Designing a nanobody against a long-chain-fatty-acid-CoA ligase

Target, a bacterial long-chain-fatty-acid-CoA ligase: MEEFLHQHQTIKEVQVIGVPDQKYGEEVMAWIILKDGVQVSEDELKAYCKGQIATYKIPKYWKFVSEFPTTVTGKVRKVEMRDISAKELGLTQRK

Starting nanobody, numbered sequentially along the chain: QVQLQESGGGLVQAGGSLRLSCAASGTISKYAMLGWYRQAPGKEREFVATILSSGVTDYADSVKGRFTISRDNAKNTVYLQMNSLKPEDTAVYYCAVVEPGDDGEMYWGQGTQVTVSS

Predicted complex (target, then binder):
Amino acid sequence: MEEFLHQHQTIKEVQVIGVPDQKYGEEVMAWIILKDGVQVSEDELKAYCKGQIATYKIPKYWKFVSEFPTTVTGKVRKVEMRDISAKELGLTQRK
Amino acid sequence: QVQLQESGGGLVQAGGSLRLSCAASGTISKYAMLGWYRQAPGKEREFVATILSSGVTDYADSVKGRFTISRDNAKNTVYLQMNSLKPEDTAVYYCAVVEPGDDGEMYWGQGTQVTVSS
């Protein structure tokens, strides 16, 4: 998924993470950094995916950011991204 | 729902040009994406070009610099200008549109044959 999305000319960087979901346990989320000066919407990028990959592979949640949380060595901190996203989307509760 | 009709296909010699048109029965400015795809015999349908509602375009690597997607919202028509055609471009070409939103549908045209002879 990350390599596929990175192919779009508007995307500078992408990271795909899992987030909590009450019904399915986990769902797929994309964090996107767009190239400078570019304006595209979540709906437009989802539509780009629908023509090329199976619907179940398309991230359910999308977040556009200017940077990813990283370690001092520059590695992406996916656990932190999951925690931020779950909090913002209200996905911390379990049934 | 929306009907899409491709035209402009045909037989052309390598190095030649064709312009495909896709006429829509309804307003195209409401779609999140308009696109062209192609399918060669025995192969899966592949992405060729898209234009997003924002006007942003994207192309498959195999056609970059040779093909140009455009649209005319007033005429509800999508175009594909194909230059420097190669035998490898031989396929049925389909236009498609995608509705915005998670539940947005994708609608396809009937296809038009493009054959590039060497």
């Amino acid at each position: 998924m990350e390599e596929f999305l990175h192919q779009h000319q508007t995307i500078k960087e992408v990271q795909v993470i899992g987030v909590p979901d009450q019904k399915y346990g986990e769902e797929v989320m994309a964090w996107i950094i767009l190239k400078d000066g570019v304006q595209v919407s979540e709906d437009e990028l989802k539509a780009y995916c629908k023509g090329q990959i199976a619907t179940y592979k398309i991230p359910k949640y999308w977040k556009f950011v200017s940077e990813f949380p990283t370690t001092v060595t520059g590695k992406v901190r996916k656990v932190e991204m999951r925690d931020i996203s779950a909090k913002e989307l209200g996905l911390t509760q379990r049934k | 729902q929306v009907q899409l009709q491709e035209s402009g296909g045909g037989l052309v010699q390598a190095g030649g040009s064709l312009r495909l048109s896709c006429a829509a029965s309804g307003t195209i400015s409401k779609y999140a994406m308009l696109g062209w795809y192609r399918q060669a015999p025995g192969k899966e349908r592949e992405f060729v070009a898209t234009i997003l509602s924002s006007g942003v375009t994207d192309y498959a690597d195999s056609v970059k610099g040779r093909f140009t997607i455009s649209r005319d919202n007033a005429k509800n028509t999508v175009y594909l200008q194909m230059n420097s055609l190669k035998p490898e471009d031989t396929a049925v070409y389909y236009c498609a549109v995608v509705e915005p939103g998670d539940d947005g549908e994708m609608y396809w045209g009937q296809g038009t044959q493009v054959t590039v002879s060497s």

All structures and binding outcomes described here are computed predictions, not experimental measurements.

1. Problem: How does S53G/S54A/D102R affect the starting binder? Solution: It ranks far worse, with no reliable binding geometry. Both serines hydrogen-bond to target Glu44, and Asp102 forms a salt bridge with target Lys46. Removing the hydroxyls and reversing that charge plausibly undermines both attachments.

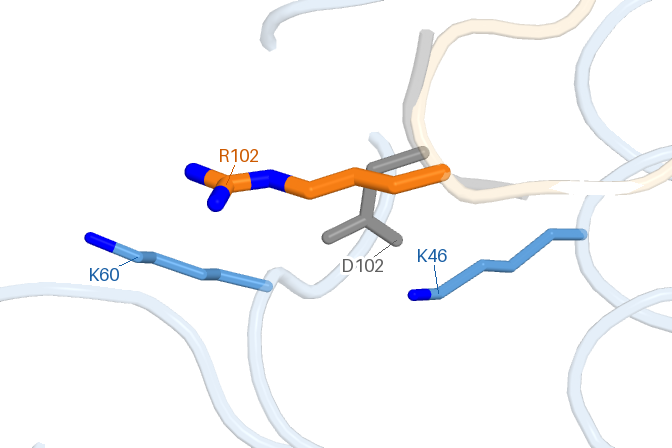
D102R near target Lys46 and Lys60, with the old side chain gray, the new one orange and target residues blue. Here and below, any dashes link polar atoms that lie close in one sampled model; a bond that most other predictions lack is treated as absent in the text.

2. Problem: What does V56Y/T57P/D102N do to the starting binder? Solution: The modelled interaction gets stronger, making this the incumbent, the best design so far and the base for further mutations. Tyr56 reaches target Val38 and hydrogen-bonds to the Gln39 backbone, which valine's side chain cannot do. Pro57 keeps the backbone bond to target Gln9. Neutral Asn102 hydrogen-bonds to target Lys46, perhaps also easing repulsion from Glu42.

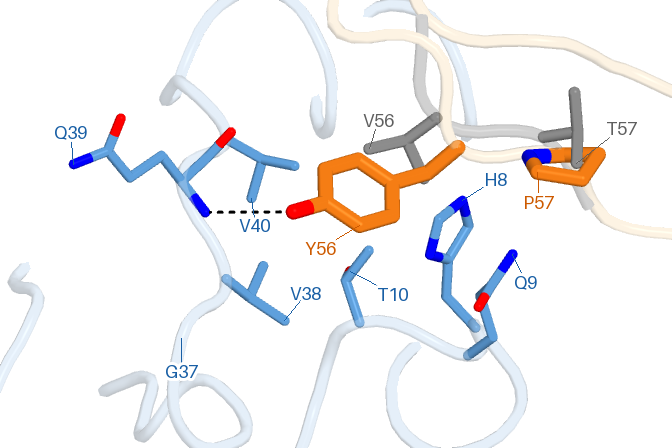
V56Y/T57P beside target Gln9, Thr10, Val38 and Gln39.

3. Problem: How does S53V/Y56F/G101P compare with the incumbent? Solution: It comes out behind in the prediction. Val53 and Phe56 lack the hydroxyls that bond to target Glu44 and Gln39, respectively. Pro101 loses glycine's backbone bonds to target Asp43 and Lys50. Any of these losses could matter.

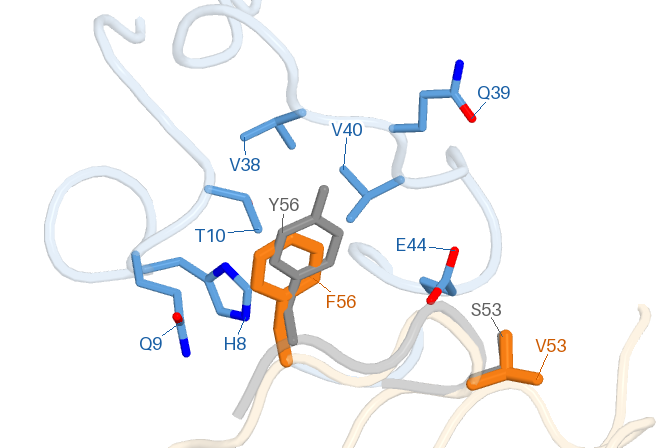
S53V/Y56F near target Thr10, Gln39 and Glu44.

4. Problem: What follows from S53G/Y56A/V98P? Solution: The calculation strongly disfavors it and cannot place the binder with confidence. The mutations remove side chains that engage target Glu44 and the Val38 loop, while proline may distort the binder where Val98 meets target Ala47 and Lys50.

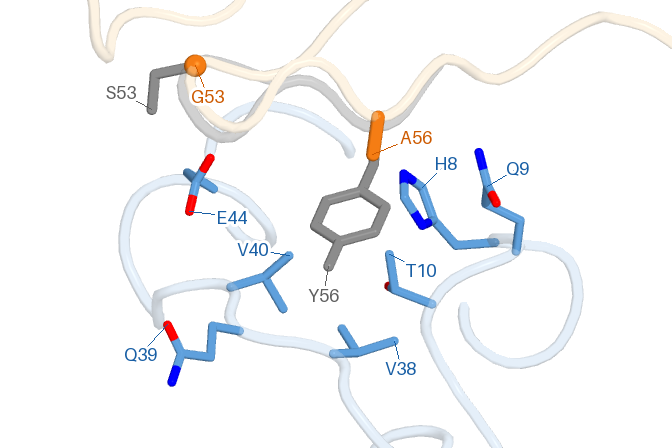
S53G/Y56A overlaid on the earlier pose, near target Val38, Gln39 and Glu44.

5. Problem: How does S53D/Y56F/G101R fare? Solution: It ranks far worse, and its placement is uncertain. Asp53 would bring a negative charge beside target Glu44, a likely source of repulsion. The binder also gives up the Tyr56 hydroxyl and the flexibility of Gly101.

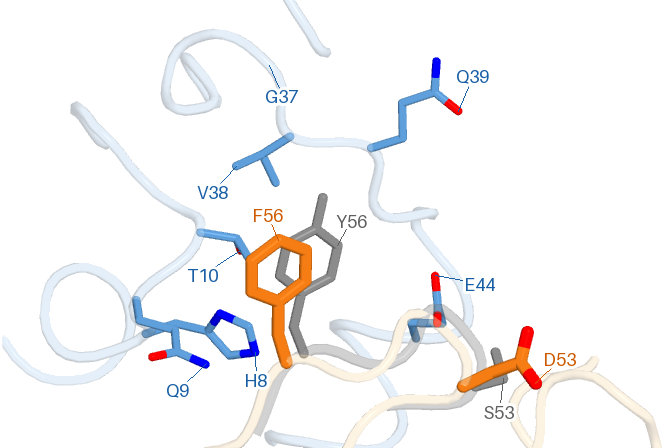
S53D/Y56F with target Val38, Gln39 and Glu44.

6. Problem: What is the effect of M33F/S54G/V98F? Solution: It is predicted to destabilize the complex greatly, leaving no dependable arrangement. Met33 and Val98 both rest against target Ala47, where the helix may leave too little room for two rings. Gly54 also lacks serine's hydroxyl for target Glu44.

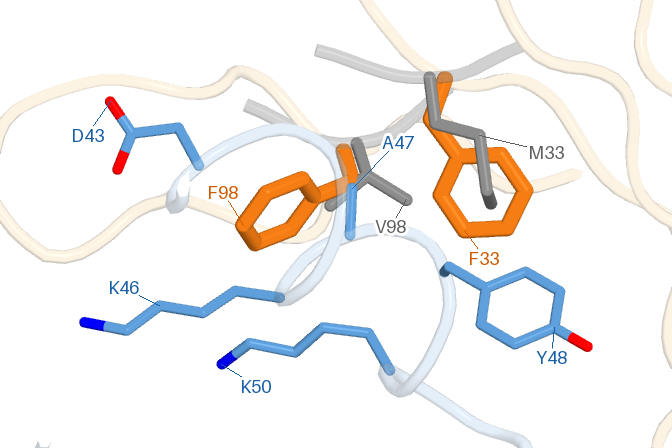
M33F/V98F beside target Ala47, Tyr48 and Lys50.

7. Problem: Where does P57H/G101N rank? Solution: It ranks worse. His57 preserves the backbone bond to target Gln9, but Asn101 only grazes target Asp43, without glycine's bonds to Asp43 and Lys50. Binder Tyr56 also loses its hydrogen bond. As in step 3, the loop may need glycine's freedom.

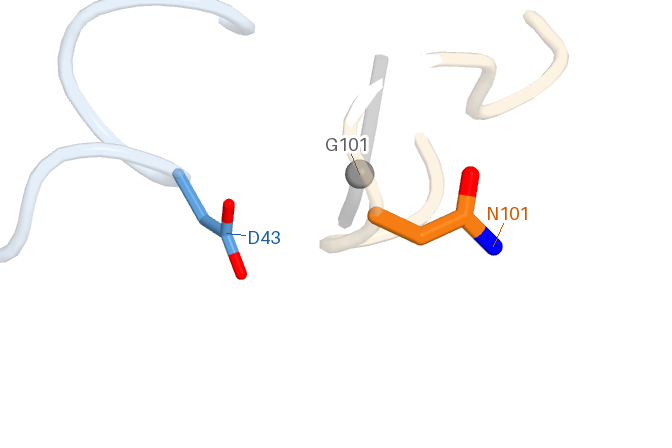
G101N next to target Asp43.

8. Problem: What happens with D58L/G104Y? Solution: The modelled interaction gets weaker. Leu58 lies against target Tyr48 but cannot hydrogen-bond to it as aspartate does. Tyr104 trades a backbone bond to target Lys50 for helix packing and a bond to Asp43. The added bulk apparently fails to repay the losses, which include binder Ser54's backbone bond to target Glu44.

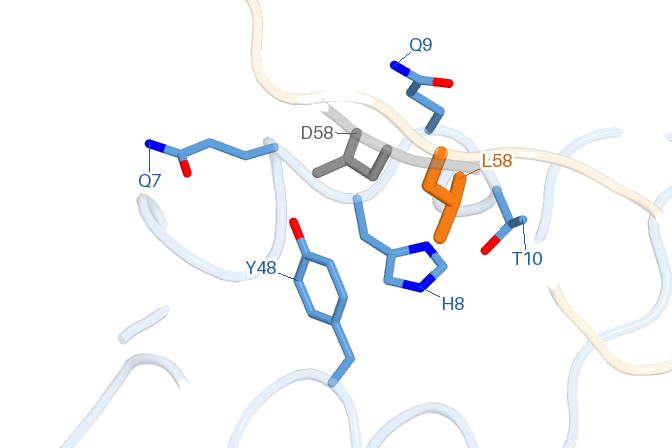
D58L among target His8, Gln9 and Tyr48.

9. Problem: What does the calculation make of S54E/Y56F/N102K? Solution: It is heavily disfavored, with no trustworthy placement. Like charges may be responsible, since Glu54 would face target Glu44 and Lys102 would face target Lys46, each replacing a neutral hydrogen-bond partner. The Tyr56 hydroxyl goes too.

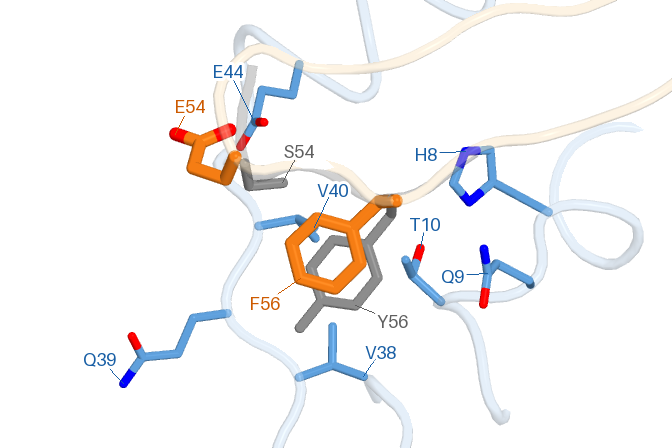
S54E/Y56F superimposed on the earlier pose, with target Gln39 and Glu44.

10. Problem: How does L34M/S53H/S54H affect the complex? Solution: It is predicted to stabilize the complex and becomes the incumbent. Both histidines keep the serines' backbone bonds to target Glu44 and add packing against it. His54 also hydrogen-bonds to target Gln39 and Glu44, so a polar ring seems to suit this spot. Like leucine, Met34 makes no lasting target contact, and its contribution is unknown.

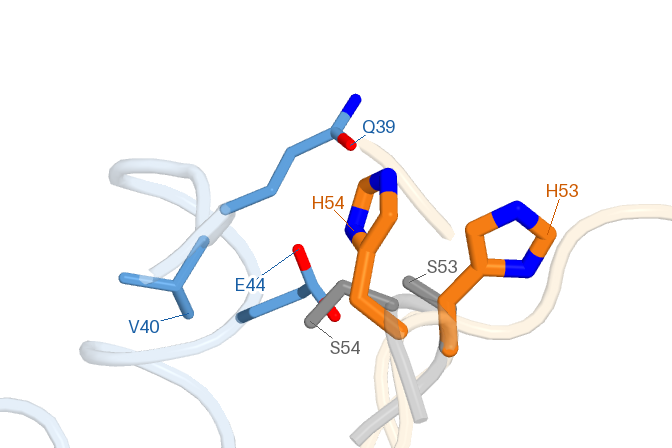
S53H/S54H beside target Gln39, Val40 and Glu44.

11. Problem: What comes of Y56M/G104D/E105W? Solution: It falls far behind in the prediction, without a well-defined complex. Methionine cannot reproduce tyrosine's bond to the target Gln39 backbone, and Asp104 may disturb glycine's backbone bond to target Lys50. Binder Glu105 has little contact to lose.

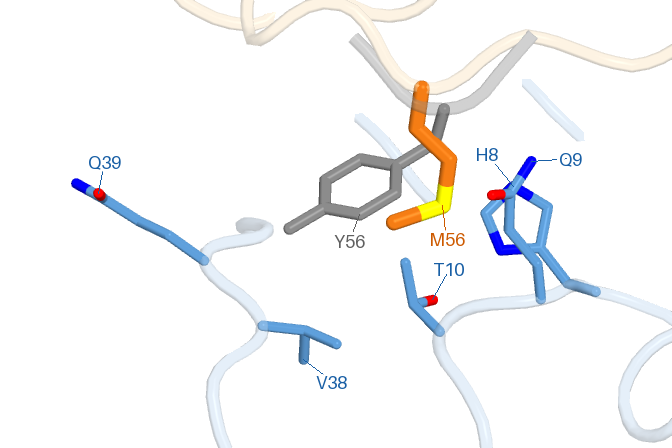
Y56M laid onto the earlier pose, near target Thr10, Val38 and Gln39.

12. Problem: How does H53R/D58E compare? Solution: It ranks better and is carried forward. Arg53 retains histidine's contacts while adding salt bridges to target Asp43 and Glu44 and a hydrogen bond to Ser41, a natural match for the acidic start of this helix. The longer Glu58 exchanges a bond to target Gln52 for bonds to Gln9 and packing against His8 and Tyr48. Either mutation, or both, may supply the gain.

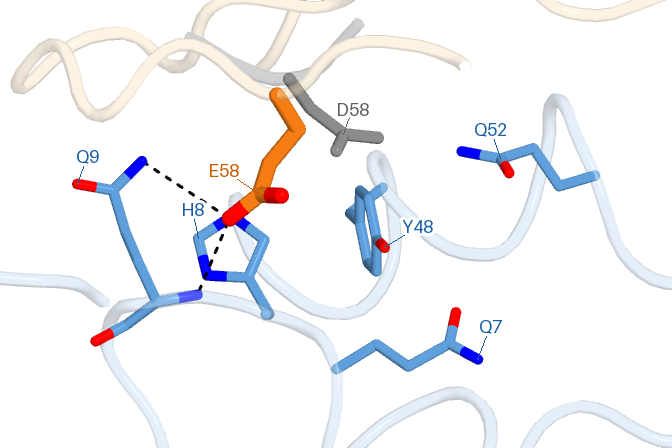
D58E among target His8, Gln9, Tyr48 and Gln52.

13. Problem: What does R53G/Y56N/P100K change? Solution: The modelled interaction weakens. Gly53 keeps only the backbone bond to target Glu44, forfeiting the salt bridges. Asn56 still bonds to the target Gln39 backbone but no longer reaches Val38. Lys100, like proline, merely brushes target Asp43.

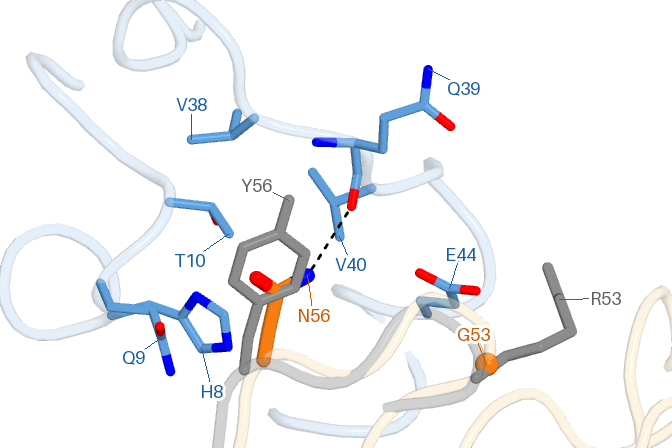
R53G/Y56N near target Val38, Gln39 and Glu44.

14. Problem: Where does Y56T/V98A/P100E stand? Solution: It ranks far worse, and its position on the target is unresolved. Smaller side chains probably reduce packing against target Val38 and Ala47, while Glu100 would put another acid near target Asp43.

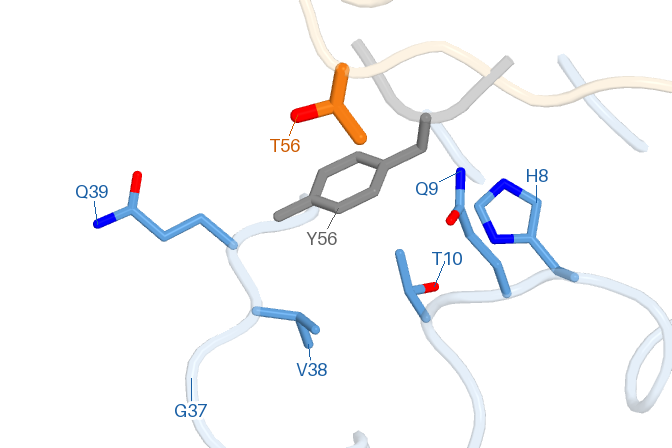
Y56T with target Gln9, Thr10 and Val38.

15. Problem: What results from L52Y/Y56Q/E105R? Solution: The modelled interaction gets much weaker. Tyr52 keeps leucine's contact with target Glu44 and adds a bond to His8, but Gln56 scarcely engages the loops that tyrosine spans. Binder His54 loses its bonds to target Glu44, and Arg105 finds no steady partner.

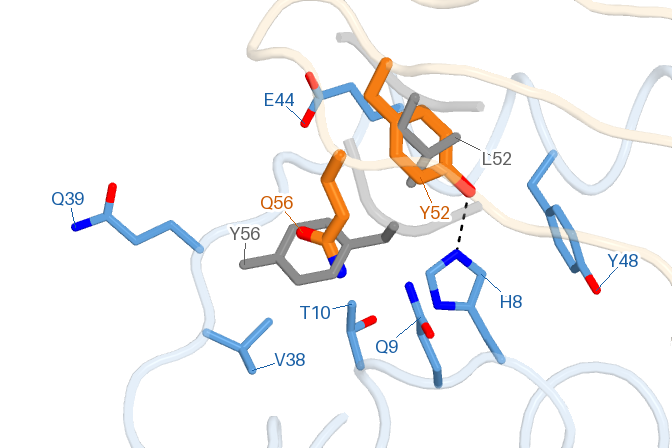
L52Y/Y56Q beside target His8, Val38 and Glu44.

16. Problem: How does Y56L/D103S fare? Solution: The calculation strongly disfavors it. Leu56 touches only target Gln9, giving up Thr10, Val38 and tyrosine's hydrogen bonds, and binder His54 loses its packing. Position 103 hardly meets target Lys50 before or after, so Y56L is the likelier cause, though it is not tested alone.

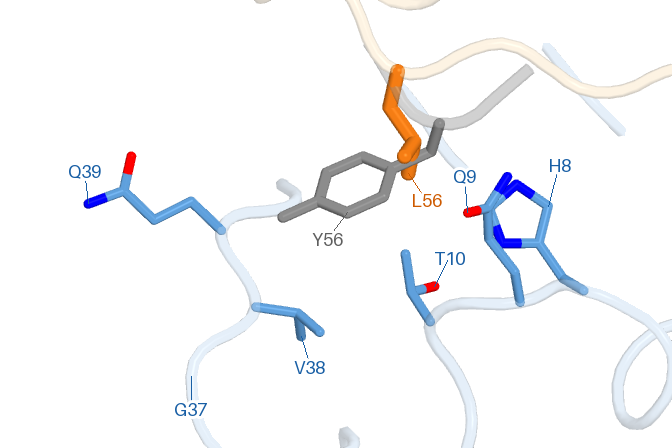
Y56L near target Gln9, Thr10, Val38 and Gln39.

17. Problem: What happens with R53S/H54S/Y56V? Solution: Restoring these starting residues comes out far behind in the prediction. The serines still hydrogen-bond to target Glu44, but arginine's salt bridges and histidine's packing disappear. Val56 contacts target Gln9 and Thr10 while falling short of Val38 and Gln39.

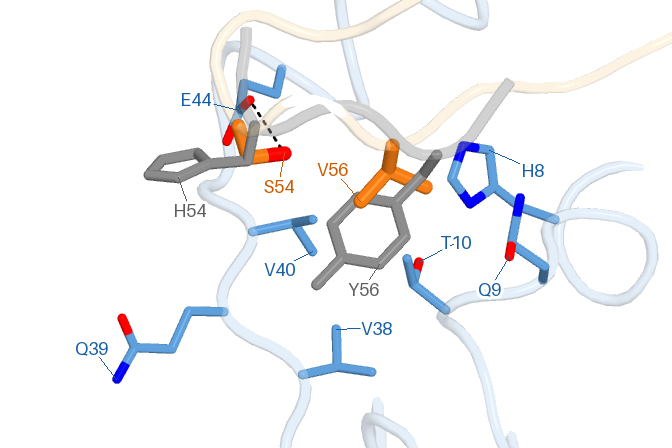
H54S/Y56V with target Thr10, Gln39 and Glu44.

18. Problem: What is the effect of Y56V/V98I/N102D? Solution: It is predicted to destabilize the complex substantially. Val56 again misses target Val38 and Gln39. Asp102 regains the salt bridge to target Lys46 but replaces a hydrogen bond to Glu42 with a like-charge encounter. Ile98's added contact with target Lys50 apparently cannot compensate.

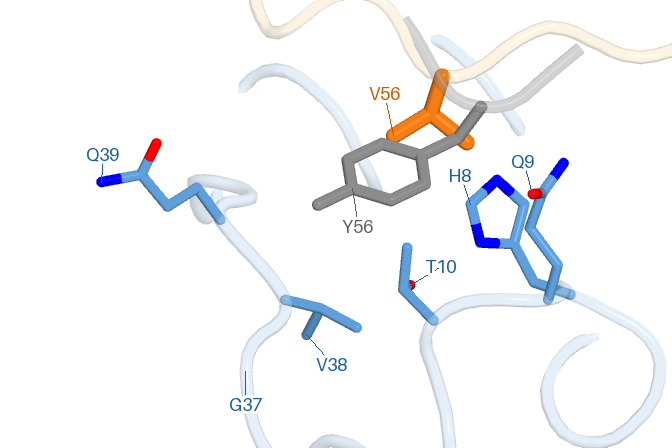
Y56V beside target Gln9, Thr10 and Val38.

19. Problem: How does A32R/L52F/R53V rank? Solution: It ranks far worse, with no convincing binding mode. Val53 cannot form salt bridges to target Asp43 and Glu44. Ala32 and Leu52 already sit against that part of the helix, so larger replacements may crowd it.

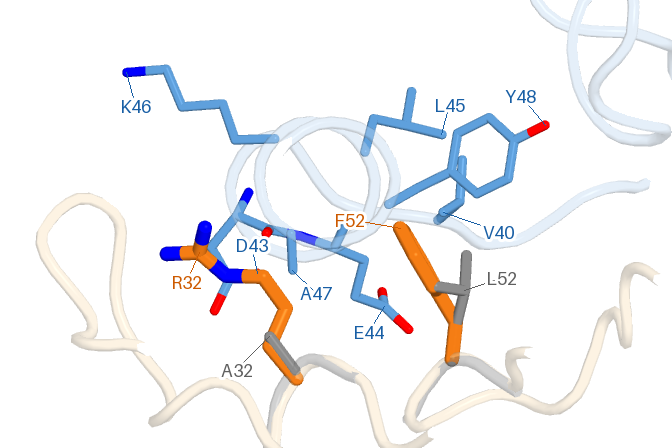
A32R/L52F overlaid on the earlier pose, near target Asp43, Glu44 and Ala47.

The best design is the incumbent from step 12, carrying L34M/S53R/S54H/V56Y/T57P/D58E/D102N. It ranks far better than the start, and its interface is predicted with confidence.

Final sequence: QVQLQESGGGLVQAGGSLRLSCAASGTISKYAMMGWYRQAPGKEREFVATILRHGYPEYADSVKGRFTISRDNAKNTVYLQMNSLKPEDTAVYYCAVVEPGNDGEMYWGQGTQVTVSS

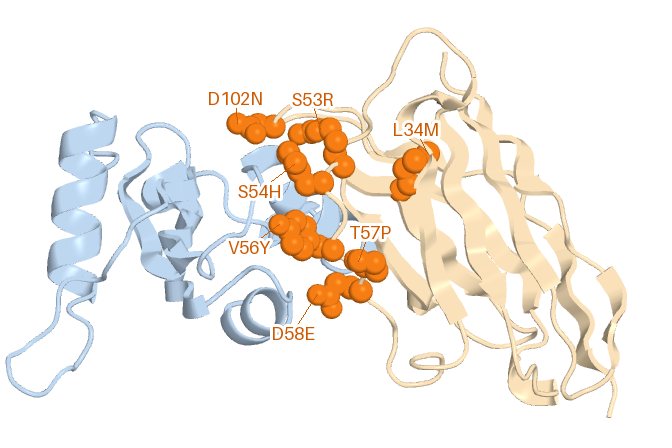
The final complex, with the target pale blue, the binder pale orange and side chains that differ from the start as orange spheres.

The predictions favor a binder whose CDR2 engages both the target's acidic helix and the neighboring loops. Arg53 supplies positive charge for target Asp43 and Glu44, His54 a polar ring for target Gln39 and Glu44, and Glu58 a long hydrogen-bond acceptor for target Gln9. Tyr56 offers a ring spanning target Thr10 and Val38 and a hydroxyl for the Gln39 backbone, while Pro57 bonds through its backbone. Every variant replacing Tyr56 ranks lower, though always alongside other mutations.

In CDR3, the predictions favor glycine at 101 and 104 for backbone bonds, compact Val98 against target Ala47, and neutral, polar Asn102 beside target Glu42. Although no mutation is tested alone, the pattern argues against acidic or very small residues at binder positions 53 and 54, and against bulky replacements at 32, 33, 52 and 98.